The target was a Nudix hydrolase domain-containing protein from the Parcubacteria group.

Target sequence: MDDKKLFRVIITAIVVKDKKYLVLQRAGWEKRWPLRWTVPGGKISTEDYTQRPKDAGEWWYNVLESTLRREVKEEAGIKIKNIRYVTSLADAPEDNYPTIVISCLSDWSGGKIKFDHSMVDFKWVNLKEAKKIDLIEGIYDELVMAEQVRQGKTIGEIKISKSRPKKHNKRNKIS

Starting binder sequence: TREELEESLEAFEEYLARNQERLAKTPPGDPEAKKYRWLIPFLERKIAELRAEIAAVEAEERQ

Structure prediction before any mutation:
Amino acid sequence: MDDKKLFRVIITAIVVKDKKYLVLQRAGWEKRWPLRWTVPGGKISTEDYTQRPKDAGEWWYNVLESTLRREVKEEAGIKIKNIRYVTSLADAPEDNYPTIVISCLSDWSGGKIKFDHSMVDFKWVNLKEAKKIDLIEGIYDELVMAEQVRQGKTIGEIKISKSRPKKHNKRNKIS
Amino acid sequence: TREELEESLEAFEEYLARNQERLAKTPPGDPEAKKYRWLIPFLERKIAELRAEIAAVEAEERQ
């Protein structure tokens, strides 16, 4: 095969409850983005769906949904429903496998926040509040796009937010 | 709101208790122990902050 570049596939779940979005803080021991804020999500793995019978021939259906429900449950302890597409984003590093991220919106459907894994804090935020949070690059734009999906916009109608970087704000790490 | 703050406090208190138990069951040389030792004081500080916020909300409600 000429094209050897295979994508790592990440899926994220923006969870909305009462018009506010769930954001989670990463632990201080994380190599990437310690103490920064994100939305629930993770890598798609075959273990998420191969435990059940195939749905048609060689295929399993609804594999993104399976991963999203697992990641949200593991990271935040809650249930979700009404999963729908928001956007996709990708990088193209010269010296590593590229990543594609499929960003989805979902509705909270039960449970109380229960941490595990490497998440150490949570907040339910609207867009104004989200501006004050140290979100990983791109997450705020995804929240703005998710808001448009909530308002009924579809793929061709969503406007990509063009956030302009502010000067870097140095903050002391909270120990 | 006060209800939201109390729900958060419950979540952090449960998480603290669970990780205190995990640390107690973790051999001293296990790399995982460092994660629990980092996390416990972090959670204690978050709990103290939440309790202060709840107290402030309660004081305002009495006025």
């Amino acid at each position: 095969m000429d094209d050897k570049k295979l994508f790592r596939v990440i899926i994220t779940a923006i969870v909305v409850k009462d018009k506010k979005y769930l954001v989670l803080q990463r632990a201080g021991w994380e190599k990437r983005w310690p103490l920064r804020w994100t939305v629930p999500g993770g890598k798609i793995s075959t273990e998420d769906y191969t435990q059940r019978p195939k749905d048609a021939g060689e295929w399993w259906y609804n594999v993104l949904e399976s991963t999203l429900r697992r990641e949200v449950k593991e990271e935040a302890g809650i249930k979700i429903k009404n999963i729908r597409y928001v956007t996709s984003l990708a990088d193209a590093p010269e010296d590593n496998y590229p990543t594609i991220v499929i960003s989805c919106l979902s509705d909270w459907s039960g449970g109380k926040i229960k941490f595990d894994h490497s998440m150490v804090d949570f907040k339910w935020v609207n867009l104004k509040e989200a501006k004050k949070i140290d979100l990983i690059e791109g997450i705020y734009d995804e929240l703005v796009m998710a808001e448009q999906v909530r308002q009924g916009k579809t793929i061709g109608e969503i406007k990509i937010s063009k956030s302009r970087p502010k000067k870097h704000n140095k903050r002391n790490k909270i120990s | 709101t006060r209800e939201e703050l109390e729900e958060s406090l419950e979540a952090f208190e449960e998480y603290l208790a669970r990780n205190q138990e995990r640390l107690a069951k973790t051999p001293p040389g296990d790399p995982e122990a460092k994660k629990y030792r980092w996390l416990i004081p972090f959670l204690e500080r978050k709990i103290a902050e939440l309790r202060a916020e709840i107290a402030a909300v309660e004081a305002e409600e009495r006025q």

All structures and effects on binding described here were computed, and none was measured in an experiment.

The first variant changed binder Phe12 to Leu in helix 1, and Leu39 to Asn and Phe42 to Tyr in helix 2, and it ranked far better than the start. Leu12 stayed against target Phe115 but left Asp121. Asn39 traded nonpolar contact with target Trp29 and Val120 for a hydrogen bond to Trp29. Tyr42 kept target Val120, reached Leu35 and hydrogen-bonded to Gln25. Elsewhere, binder Glu4 paired with target Lys20, and binder Glu7 and Ala11 met target Phe122. No single mutation could be credited, and all three entered the working design.

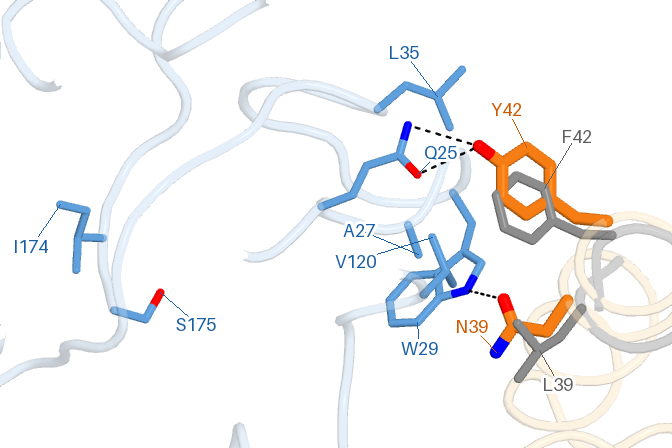
Phe42 to Tyr and Leu39 to Asn near target Gln25, Trp29, Leu35 and Val120, with old side chains gray, new ones orange and target residues blue. These views use one predicted model apiece and draw its polar contacts as dashes; the discussion ignores those that don't recur across predictions.

Glu4 to Leu, Glu10 to Asp and Lys46 to Glu together were far inferior by the score. The original residues had formed salt bridges with target Lys20, Lys112 and Asp121, respectively, and the variant could not be placed reliably. An acid at position 46 may have repelled target Asp121.

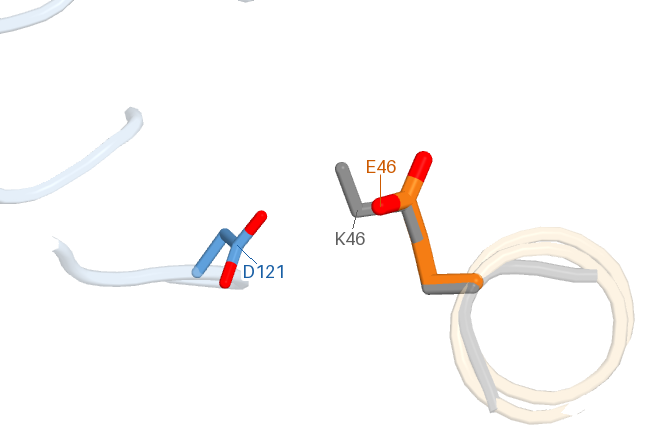
Lys46 to Glu beside target Asp121, overlaid on the working design's pose.

Combining Ala11 to Gly, Trp38 to Glu and Asn39 to Val gave a much poorer predicted binder, with no dependable binding mode. Ala11 had touched target Ile113 and Phe122, Trp38 had covered target Ala27, Gly28, Trp29 and Leu35, and Asn39 had hydrogen-bonded to Trp29. Losing the broad indole ring and loosening helix 1 with glycine were both plausible causes.

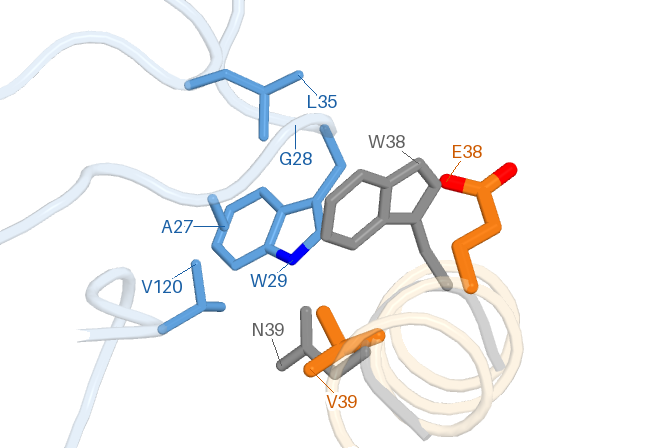
Trp38 to Glu and Asn39 to Val near target Trp29 and Leu35, overlaid on the working design's pose.

Asn19 to Trp, in helix 1, was predicted to be strongly deleterious. Asn19 had no consistent target contact, so lost interactions did not explain why the binder's placement became uncertain. There may have been no room for so large a ring.

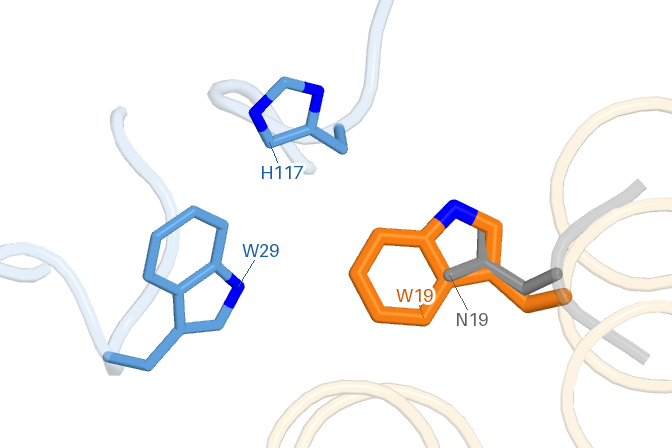
Asn19 to Trp near target Trp29 and His117.

Glu4 to Leu alone ranked better and joined the working design. Near the start of helix 1, a salt bridge to target Lys20 gave way to contact with target Trp124. Covering an aromatic surface was probably worth more than an ion pair competing with water.

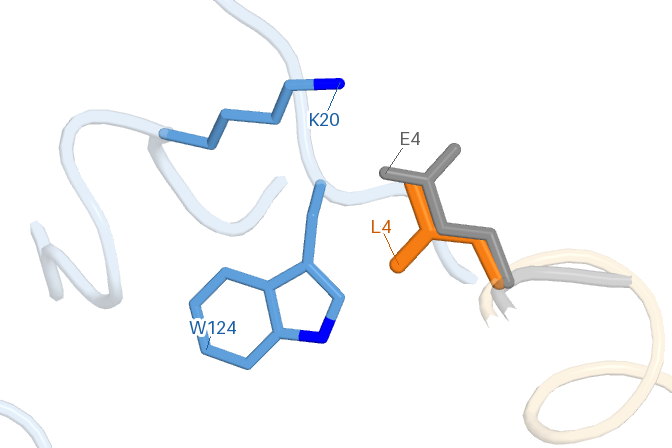
Glu4 to Leu with target Lys20 and Trp124.

Glu7 to His, a turn further along, ranked far worse. The glutamate had paired with target Lys17, rested on Phe122 and hydrogen-bonded to Trp124, whereas histidine only grazed Phe122. Binder Ser8, Ala11 and Glu14 also lost target Phe122, Ile113 and Lys114, respectively, suggesting that this stretch of helix had shifted.

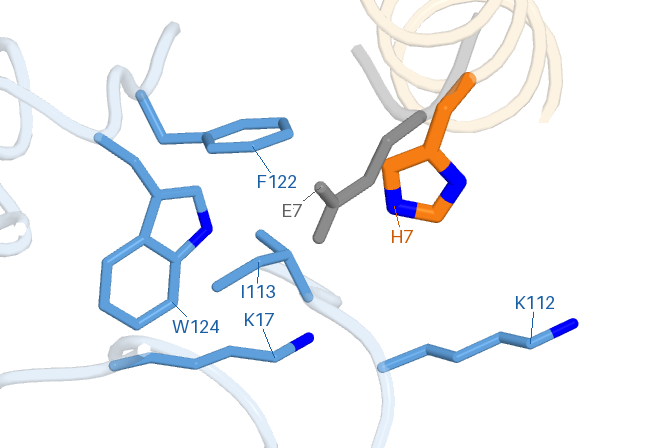
Glu7 to His among target Lys17, Phe122 and Trp124.

A variant with Glu10 to His, Asn39 to Gln and Lys46 to Arg was far inferior by the score. The mutations replaced the binder's partners for target Lys112, Trp29 and Asp121. Without a trustworthy model of the new complex, the contacts could not identify the cause.

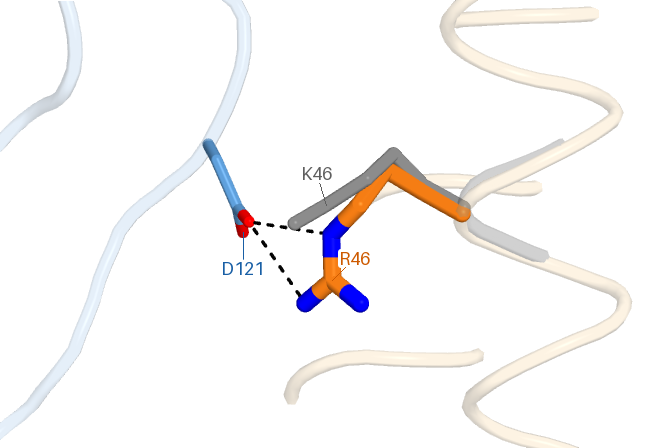
Lys46 to Arg beside target Asp121.

Glu7 to Val, Glu10 to Asp and Leu12 to Gly jointly made a much poorer predicted binder, whose position on the target was unresolved. Valine removed the charge facing target Lys17, aspartate shortened the reach toward Lys112, and glycine removed the side chain lying against Phe115. Their separate costs were unknown.

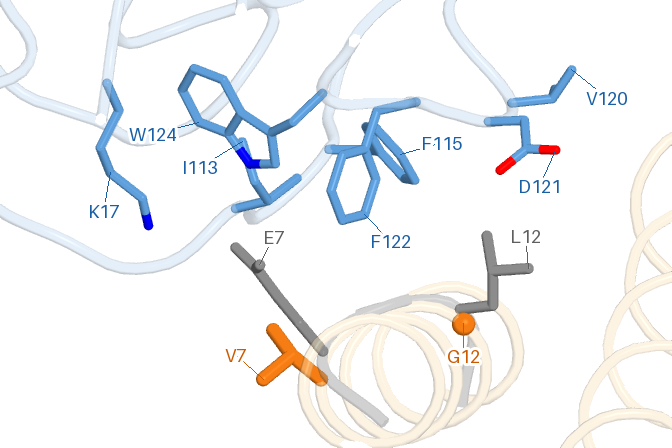
Glu7 to Val and Leu12 to Gly near target Lys17, Phe115 and Phe122, overlaid on the working design's pose.

Ser8 to Gln, in helix 1, was predicted to be beneficial and was carried forward. Serine had simply rested against target Phe122. Glutamine kept that contact and hydrogen-bonded to target Asp121 and the Phe122 backbone. The reach of its amide apparently outweighed the loss of binder Tyr15's hydrogen bond to the target Met119 backbone.

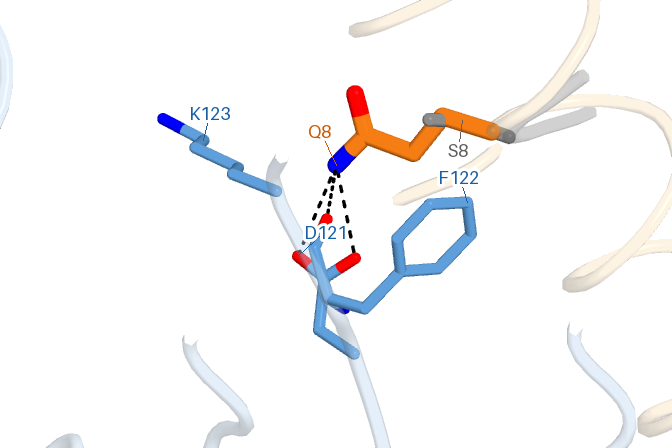
Ser8 to Gln with target Asp121, Phe122 and Lys123.

With Leu43 to Gln in helix 2, the design ranked worse. Nonpolar contact with target Val120 became a hydrogen bond to its backbone. Binder Tyr15 regained its bond to target Met119, but binder Arg18 lost its salt bridge to target Asp116. The valine seemed better served by a hydrophobic neighbor.

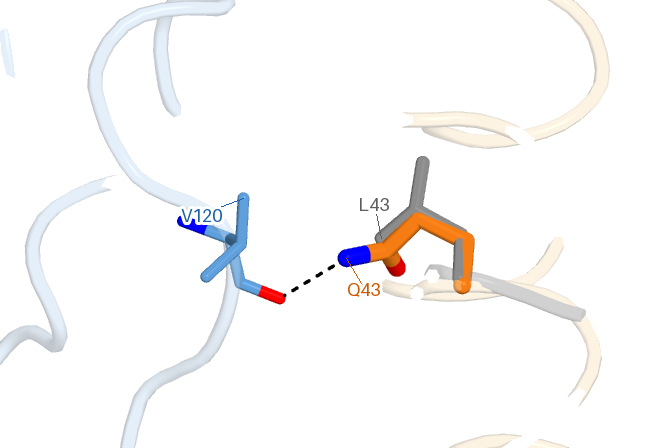
Leu43 to Gln beside target Val120.

Asn39 to Glu was predicted to be neutral and was not kept. Glutamate preserved the hydrogen bond to target Trp29 and lay against both Trp29 and Val120. Binder Tyr15 gained a bond to the target Asp116 backbone, while binder Leu4 lost the contact it had by then made with target Lys20. These changes may have canceled out.

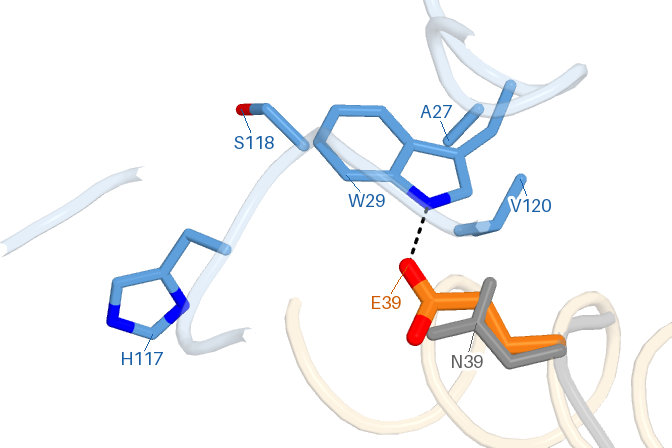
Asn39 to Glu near target Trp29 and Val120.

The combination of Gln8 to Lys, Leu12 to Met and Arg22 to Met was inferior by the score. Lys8 kept the interactions with target Phe122 and formed a salt bridge to Asp121, Met12 touched target Phe115 and Phe122, and Met22 gave up a salt bridge to target Asp116. Binder Tyr15 gained contacts, but binder Leu4 lost target Lys20, and binder Glu7 lost target Lys17 and Phe122. The decline could not be assigned to one mutation.

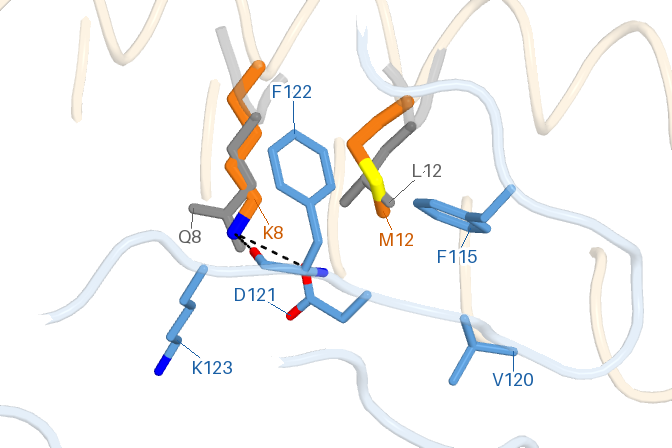
Gln8 to Lys and Leu12 to Met near target Phe115, Asp121 and Phe122.

Glu7 to Asp ranked about the same, leaving the working design unchanged. The shorter acid lost the bonds to target Lys17 and Trp124 and only brushed Phe122. Histidine had lost the same interactions at far greater cost, so retaining negative charge, or leaving neighboring contacts undisturbed, may have mattered more than those bonds.

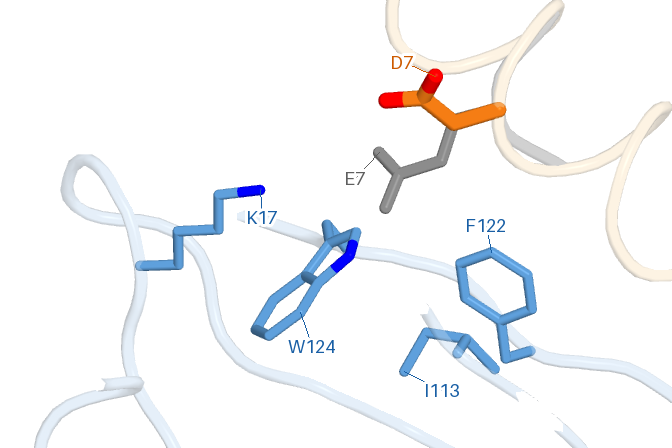
Glu7 to Asp among target Lys17, Phe122 and Trp124.

Changing Gln8 to Leu produced a poorer predicted binder. Leucine lay against target Phe115 and Phe122 but could not hydrogen-bond to Asp121 or the Phe122 backbone. Binder Ala11 switched from target Ile113 to Phe115, and binder Leu4 and Glu7 lost target Lys20 and Lys17. Extra nonpolar contact apparently could not replace the amide's bonds.

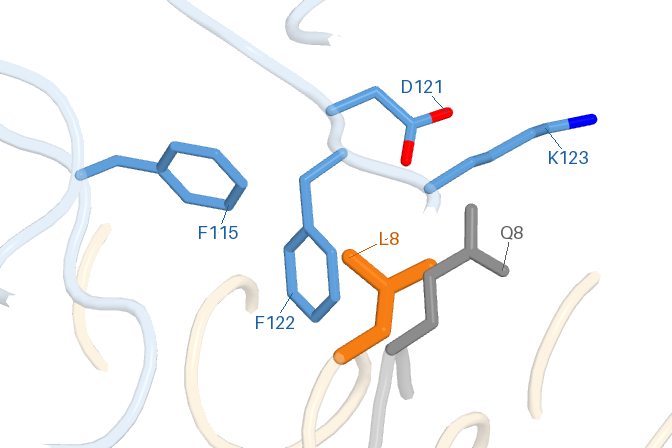
Gln8 to Leu with target Phe115, Asp121 and Phe122.

Gln8 to Phe ranked far worse, and no credible arrangement of the complex emerged. Like leucine, phenylalanine lacked the groups to hydrogen-bond with target Asp121 and Phe122, and its rigid ring may also have crowded their strand.

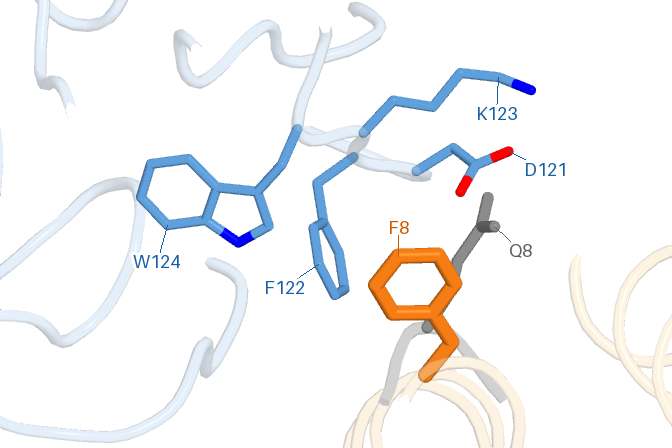
Gln8 to Phe beside target Asp121, Phe122, Lys123 and Trp124.

On its own, Glu10 to Asp was roughly equal by the score and was not adopted. Aspartate lost the salt bridge to target Lys112 and found no lasting partner, suggesting that the bridge was dispensable. Since Glu4 to Leu alone had helped, this left Lys46 to Glu the leading suspect in the second variant, though it was never tried separately.

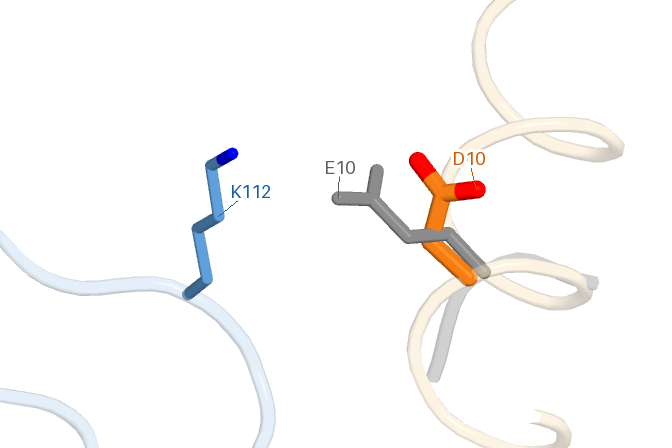
Glu10 to Asp beside target Lys112.

Leu43 to Pro was predicted to be strongly deleterious. Position 43 lost target Val120, binder Arg18 and Arg22 lost their salt bridges to target Asp116, and binder Tyr42 left target Leu35. Binder Tyr15 and Asn39 gained hydrogen bonds to the target backbone, but binder Lys46 approached the like charge of target Lys123. Proline probably distorted helix 2, spreading the damage.

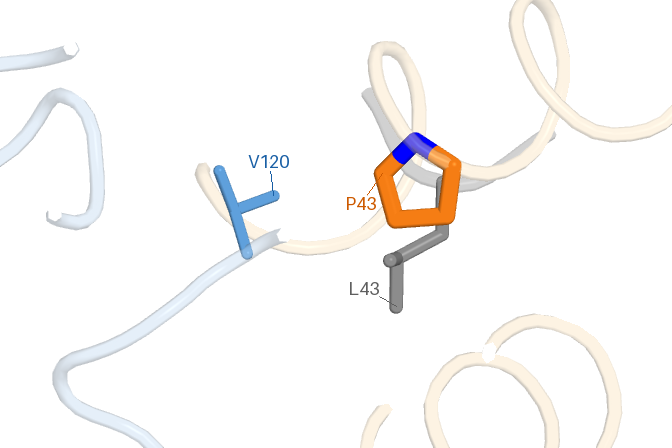
Leu43 to Pro beside target Val120.

The best design overall carried Glu4 to Leu, Ser8 to Gln, Phe12 to Leu, Leu39 to Asn and Phe42 to Tyr. It ranked far better than the start, and its interface was predicted with confidence.

Final binder sequence: TRELLEEQLEALEEYLARNQERLAKTPPGDPEAKKYRWNIPYLERKIAELRAEIAAVEAEERQ

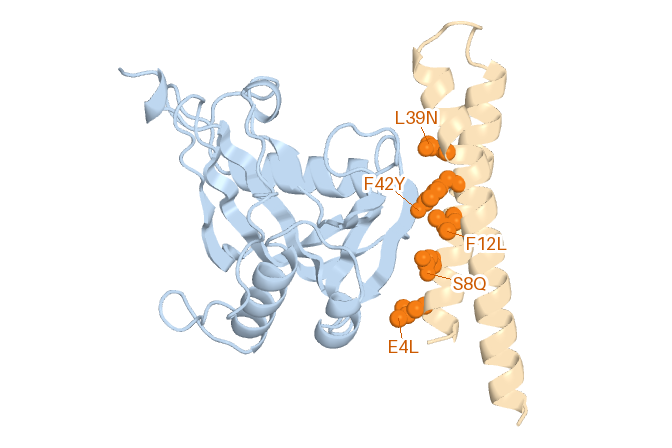
The final complex, with the target pale blue, the binder pale orange and side chains that differ from the start as orange spheres.

The predictions favored a binder whose helix 1 combined hydrophobic contact around target Phe115 and Phe122 with hydrogen bonds to the adjoining strand. The clearest preferences were leucine at binder position 4, an acid at 7 and glutamine at 8. Binder Ala11, Leu12 and Tyr15 supplied nonpolar contact, and binder Arg18 and Arg22 paired with target Asp116, though none of these was tested alone. The salt bridge from binder Glu10 appeared optional.

On helix 2, the predictions favored leucine at 43 against target Val120, and accepted asparagine or glutamate at 39 as a hydrogen-bond partner for target Trp29. Aromatic binder residues at 38 and 42 over target Leu35, and lysine at 46 opposite target Asp121, were supported only by contacts and combined mutations. The predictions argued against histidine at binder position 7, leucine or phenylalanine at 8, tryptophan at 19, and glutamine or especially proline at 43.